Mutating a helical minibinder against an Ignavibacteria response regulator

The target is a response regulator transcription factor from Ignavibacteria, and the sequence used may cover just one domain.

Target sequence: MRSLKILIADDYEPFRIELAEFLKSQEGFEVSAQVRDGLEAIALIPVLRPDIVLMDIGMPRLNGIEAARKIKEEFPHTKIVFVTVHEDVTYKAMAEMLHVDSYVCKSSLKQDLPKVLSEIKAGLLTNAD

The starting design is a 63-residue minibinder with two helices, and it serves as the first lead.

Starting sequence: MSEEEYLERYRRRQRRFRPVQERFNRAFLIALRAAERGLVSEEAVYEFFLGMLHVIQRLMRAA

The two are predicted to dock like this:
């Protein structure tokens, strides 16, 4: 079974680098690109064909809410996980309305992200035959 | 800037504007319930949330 490709979209470079390093320890995943806004993320999806986009909400130019909507409309099979500082229930409710696949707070990232990625991996492998 | 400093600056700004955020949150949840009942479109709820996000971000930057 191939590694699942991850695209990281976050405007804060130190966090992007730390997240990419953390993901190296997670078996079955590889980071195919890191971008700093939603427009770059959308432009790269048809080229890189990532399985999962880890996406911040508070990005400049095109924020993660706008990007998630466009991605789900144009690339409905791409899984989106918000990784964000926002803990307010309305952000989670908006993510659900947009059909975002999961929501991870940066404050508990190392505890929660591996579980979320494992669940997505299991679902993708089952559906892909 | 360290991740801890980044998160603490964000939390400090959030505390300052919590009353505005809470008012937007209540209005958003009302709009979401209205959409579930078919009284407004999901598009309207989405646009309301984007407007709220934009306003909050501007207020936080100005502070």
């Amino acid at each position: 079974m191939r590694s699942l490709k991850i695209l990281i979209a976050d405007d804060y470079e130190p966090f992007r680098i730390e997240l990419a390093e953390f993901l190296k320890s997670q078996e079955g995943f590889e980071v195919s690109a890191q971008v700093r806004d939603g427009l770059e993320a959308i432009a790269l999806i048809p080229v890189l064909r990532p399985d999962i986009v880890l996406m911040d909400i508070g990005m400049p130019r095109l924020n993660g809410i706008e990007a998630a909507r466009k991605i789900k409309e144009e690339f409905p099979h791409t899984k989106i996980v918000f990784v964000t500082v926002h803990e307010d229930v309305t952000y989670k409710a908006m993510a659900e309305m947009l059909h975002v696949d999961s929501y991870v707070c940066k404050s508990s990232l190392k505890q929660d992200l591996p579980k979320v990625l494992s669940e997505i991996k299991a679902g993708l492998l089952t559906n892909a035959d | 800037m360290s991740e801890e400093e980044y998160l603490e600056r964000y939390r400090r700004r959030q505390r300052r504007f919590r009353p505005v955020q809470e008012r937007f949150n209540r209005a958003f949840l009302i709009a979401l319930r209205a959409a579930e009942r078919g009284l407004v479109s999901e598009e309207a709820v989405y646009e309301f949330f984007l407007g709220m996000l934009h306003v909050i971000q501007r207020l936080m930057r100005a502070a």

The site spans target helices carrying I65, E66 and R69 and residues V89 to L98, along with neighbouring loops that hold Y12, I57, H86 and D88. All structures and effects described here come from computation, and none is measured.

1. Y10Q, F28K and V45A together rank far worse than the starting design. In the lead, binder Y10 lies against target V85 and H86, F28 against target T90 and M94, and V45 against target M97. The mutant cannot be placed reliably. Lost nonpolar contact is a plausible cause, though no one mutation can be blamed.

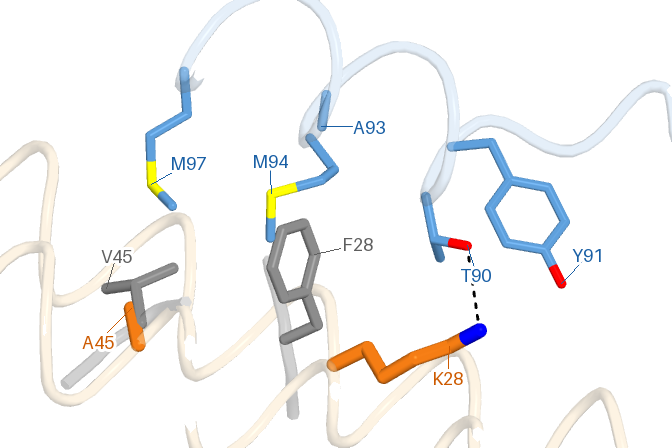
F28K and V45A near target T90, M94 and M97, with old side chains gray, new ones orange and target residues blue. Each close-up shows one of several predicted models, with close polar atoms joined by dashes; only those that persist from model to model count as bonds in the text.

2. L53Q weakens predicted binding. The leucine, on helix 2, rests against target I57, N63 and Y91, while the glutamine mutant has no dependable bound model. A polar amide probably suits this largely hydrophobic spot poorly.

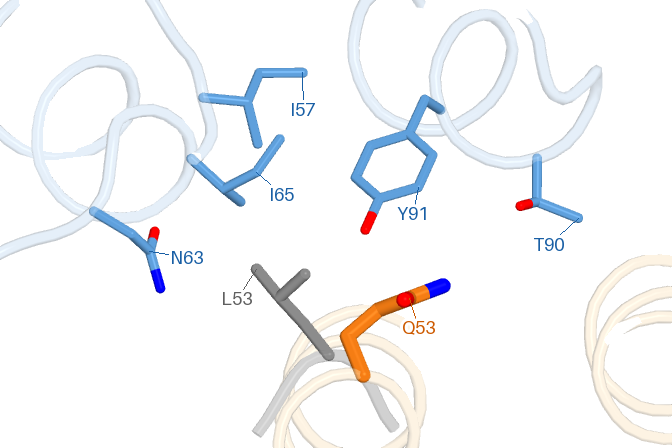
L53Q beside target I57, N63 and Y91.

3. With L7E, E42M and Y46F, the design is expected to be a weaker binder. Binder L7 grazes target V85, E42 lies on target M97, and Y46 covers target I65, R69 and L98. The mutant's placement is uncertain, so contacts cannot explain the drop.

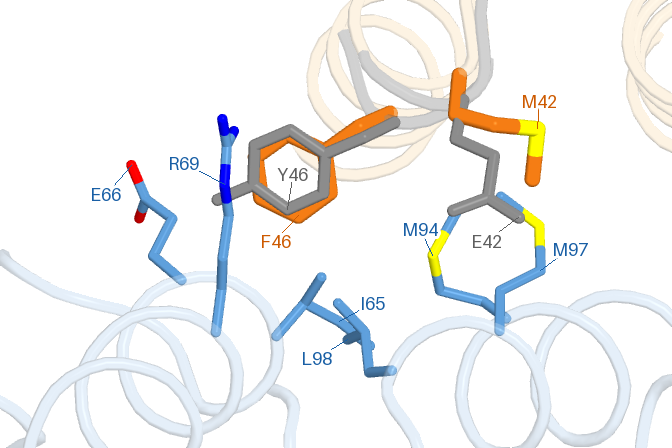
Y46F and E42M near target I65, R69, M97 and L98.

4. F28L alone ranks far worse. The helix 1 phenylalanine covers target T90 and M94, and with leucine no convincing complex emerges. Leucine is also hydrophobic, so the ring's size or flat shape seems to matter.

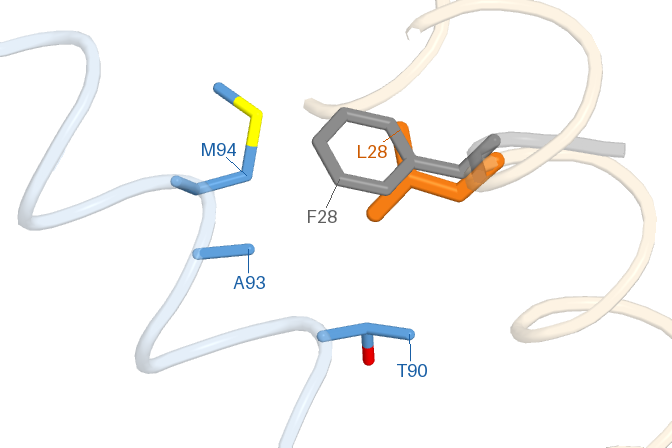
F28L beside target T90, A93 and M94.

5. Q57L strengthens predicted binding and becomes the current lead. On helix 2, the glutamine only brushes target G58, whereas leucine settles against it, probably a better fit over a residue with no side chain. Helix 1 gains too: binder R18 forms a salt bridge with target D88, N25 packs against that aspartate, and Q21 hydrogen-bonds to target Y91.

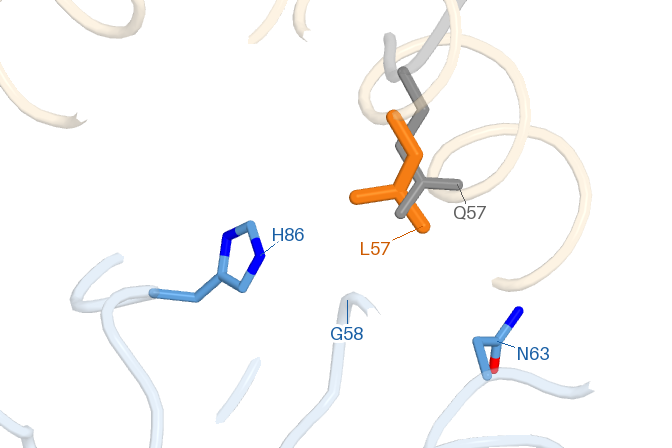
Q57L near target G58, N63 and H86.

6. Predicted binding is far weaker with E3R, E42Q and L50Y. Binder E3 sits near the like-charged target E18, E42 touches target M97, and L50 touches target E66. Arginine should remove the repulsion, yet the mutant has no reliable placement. The bulkier tyrosine may crowd the interface, but it is not tested alone.

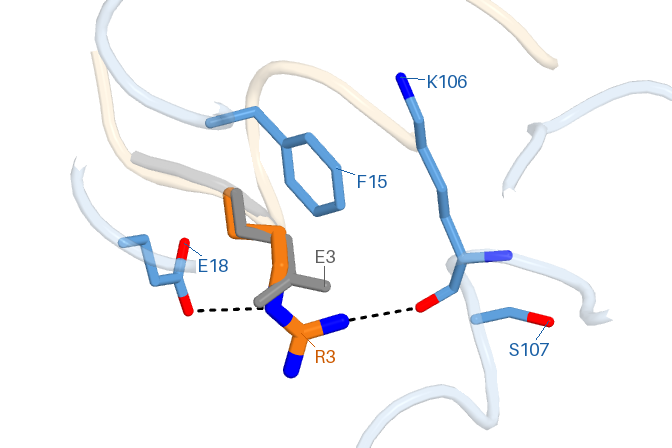
E3R near target F15, E18 and K106.

7. The R18H, V45F and F49S mutant is expected to be a far weaker binder, and its position on the target is unresolved. It gives up the arginine that pairs with target D88, enlarges the residue on target M97, and removes a ring lying against target I65, T90, Y91 and M94. Any of these could be costly.

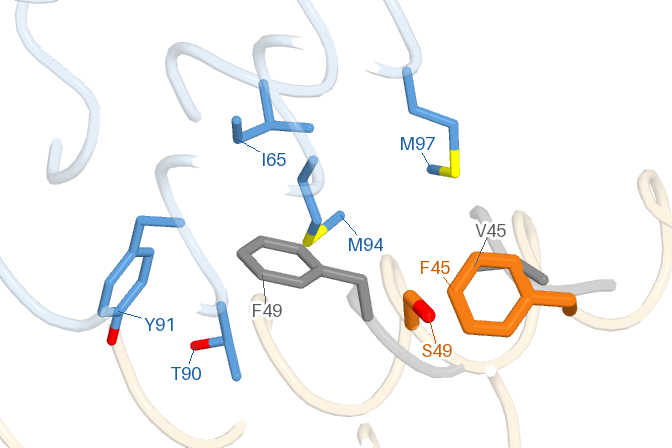
F49S and V45F near target I65, Y91, M94 and M97.

8. R18Y, E42D and F49L also rank far worse, again without a trustworthy complex. Tyrosine cannot form the salt bridge to target D88, aspartate has less reach toward target M97, and leucine offers less surface than the F49 ring. Keeping position 49 hydrophobic is not enough in this combination.

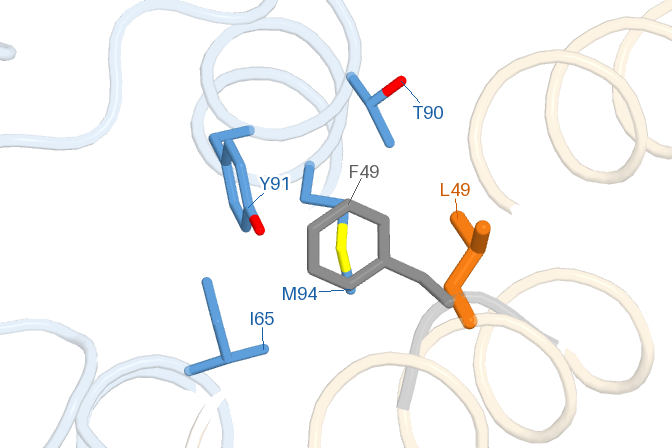
F49L beside target I65, T90, Y91 and M94.

9. Y46F by itself makes predicted binding far weaker. Without the hydroxyl, the ring still meets target I65, R69, M94 and L98, and adds M97. Some packing appears elsewhere, but binder R18 loses its salt bridge to target D88, and N25 stops packing against target D88 and T90. The cost may lie in these helix 1 shifts, since the local contacts do not account for it.

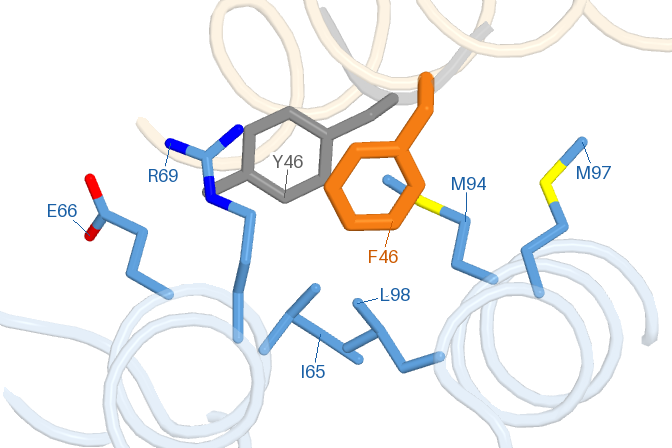
Y46F among target I65, R69, M94, M97 and L98.

10. M1V with L32I ranks worse. Binder M1, at the N-terminus, lies on target Y12, while the shorter valine only skims target Y12 and P14. Isoleucine 32 sits more firmly on target M97 than leucine does, and binder R61 gains a hydrogen bond to the target M59 backbone. The R18 bridge to target D88 disappears, however, which may outweigh those gains.

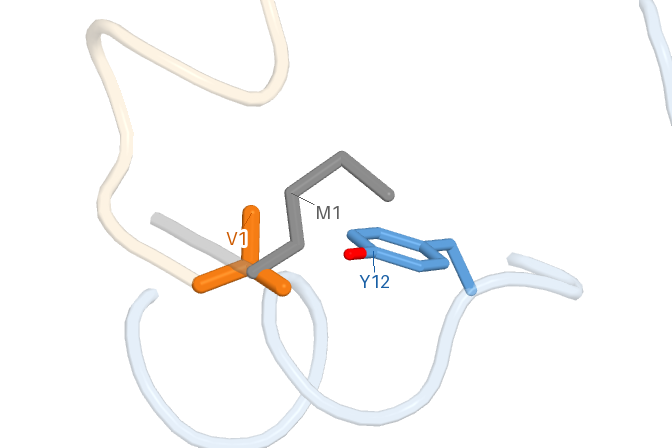
M1V beside target Y12.

11. R13K and L39E give what is expected to be a stronger binder, and it takes over as the current lead. Neither position, on helix 1 and in the loop respectively, touches the target consistently before or after. Binder Y6 even loses its packing on target V85, so the contacts leave this gain unexplained.

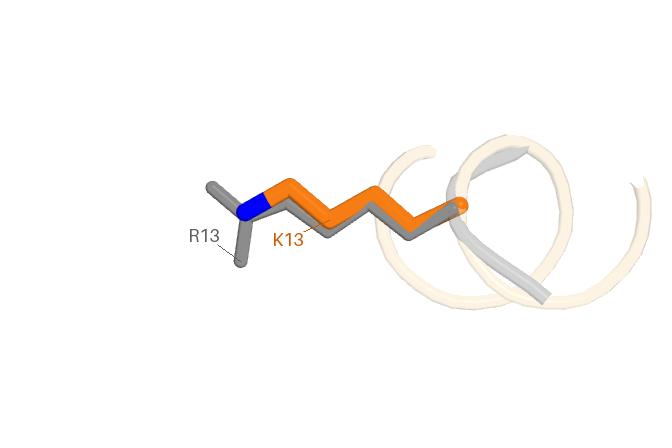
R13K, with no target residue close enough to draw.

12. E3N, F24I and Y46F rank better, and all are carried forward. Asparagine removes the like charge near target E18 and lightly touches target F15 and E18. Isoleucine 24 grazes target T90, where phenylalanine had no steady contact, and F46 again adds target M97. Binder E47 gains a salt bridge with target R69, although Q21 loses its hydrogen bond to target Y91. Y46F ranked far worse alone in mutant 9, so its effect apparently depends on the surrounding sequence, or its companions compensate.

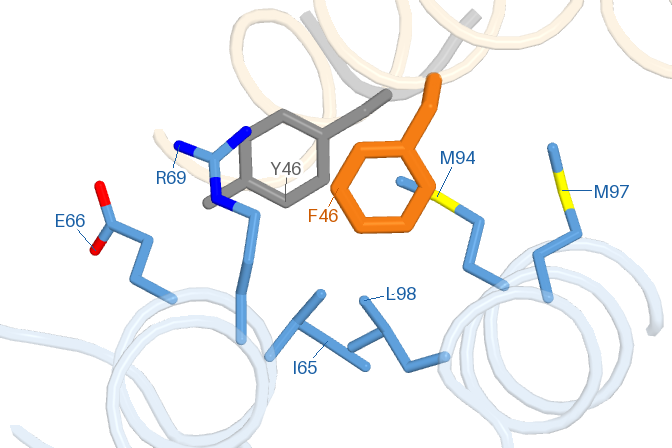
Y46F near target R69, M94, M97 and L98.

13. Predicted binding weakens with R18S and E47Y. Serine loses the salt bridge to target D88 and finds no steady replacement. Tyrosine 47 packs against target R69 and hydrogen-bonds to it, but lacks the glutamate's charge. Losing charge pairing on both helices is the likely cost, though the shares cannot be separated.

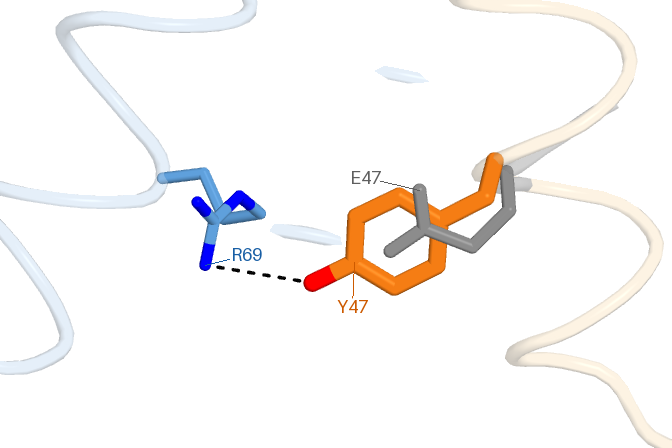
E47Y beside target R69.

14. Y10E is expected to be a stronger binder and becomes the current lead. The helix 1 tyrosine touches target V85 and H86, while glutamate keeps only V85. Binder M60 also eases off target H86. In return, binder Q14 hydrogen-bonds to the target V85 backbone, Q21 regains its bond to target Y91, and N25 packs against target D88. Removing the ring may let helix 1 seat better.

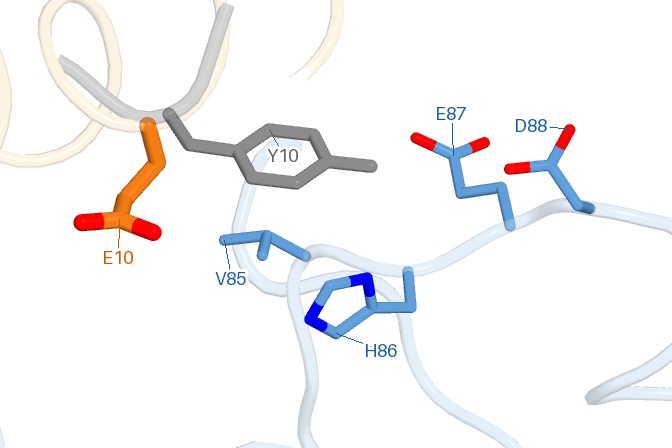
Y10E near target V85, H86 and D88.

15. H54S leaves predicted binding about the same, and the current lead stays. The helix 2 histidine lightly touches target R61, N63 and E66, whereas serine hydrogen-bonds to target N63. That gain may be offset as binder L50 and L53 lose contact with target M94 and Q21 loses its bond to target Y91.

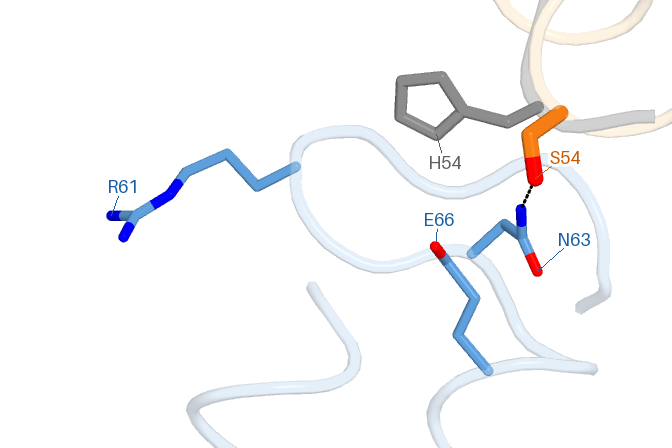
H54S near target R61, N63 and E66.

16. Q14I, A27G and M60I rank better and form the new lead. Isoleucine 14 trades the backbone hydrogen bond for packing on target V85 and H86, and isoleucine 60 presses on target H86, which methionine only brushed. Position 27 has no steady contact either way. Binder Q21 and L32 gain packing on target Y91 and M97 respectively, while F46 leaves target I65. Nonpolar cover of the V85–H86 loop plausibly helps, though no mutation is isolated.

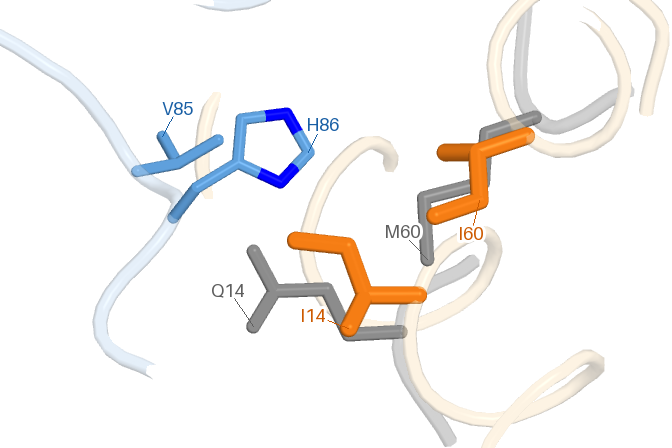
Q14I and M60I around target V85 and H86.

17. With L7M, E47I and F49E, predicted binding is weaker. Methionine 7 keeps the contact with target K106 and adds V85, but isoleucine 47 gives up the salt bridge to target R69. Glutamate 49 hydrogen-bonds to target T90 while placing a charge against the nonpolar target M94, and binder N25 loses contacts with target D88, V89 and T90. The lost bridge and poorly placed charge are both plausible causes.

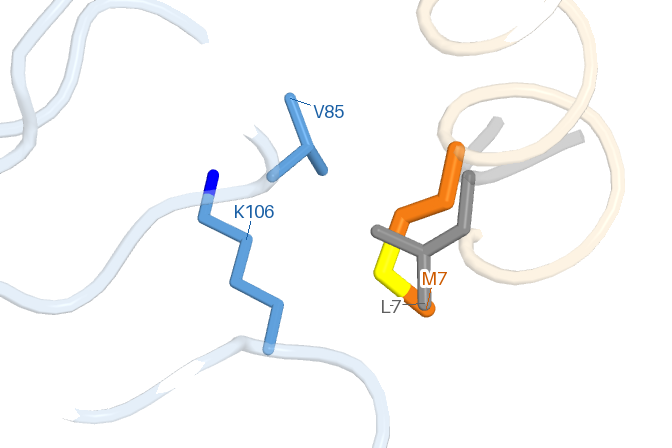
L7M near target V85 and K106.

The best design overall is mutant 16, which ranks far better than the start and has a confidently predicted interface. It carries E3N, Y10E, R13K, Q14I, F24I, A27G, L39E, Y46F, Q57L and M60I.

Final sequence: MSNEEYLERERRKIRRFRPVQERINRGFLIALRAAERGEVSEEAVFEFFLGMLHVILRLIRAA

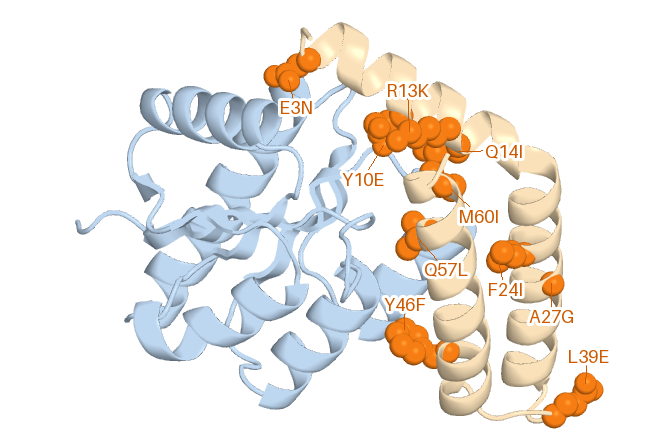
The final complex, with the target pale blue, the binder pale orange and side chains that differ from the start as orange spheres.

The predictions favor a hydrophobic core of binder F28, F46, F49, L50 and L53 over target T90, Y91, M94 and their neighbours. Single mutations support the ring at 28 and leucine over glutamine at both 53 and 57, the latter ending up against target I57, N63, H86 and Y91. They also support glutamate over tyrosine at 10. With less certainty, the predictions favor isoleucines at 14 and 60 on the target V85–H86 loop and a neutral residue at 3 near target E18.

Around the core, they favor complementary polar groups: binder R18 opposite target D88, E47 opposite target R69, and Q21 and N25 hydrogen-bonding to target Y91, D88 and T90. Every mutant that loses either of those salt bridges ranks worse, though always alongside other changes. The things to avoid are breaking those pairs, shrinking the rings at 28 and 49, putting polar residues in the core, and assuming that Y46F helps on its own.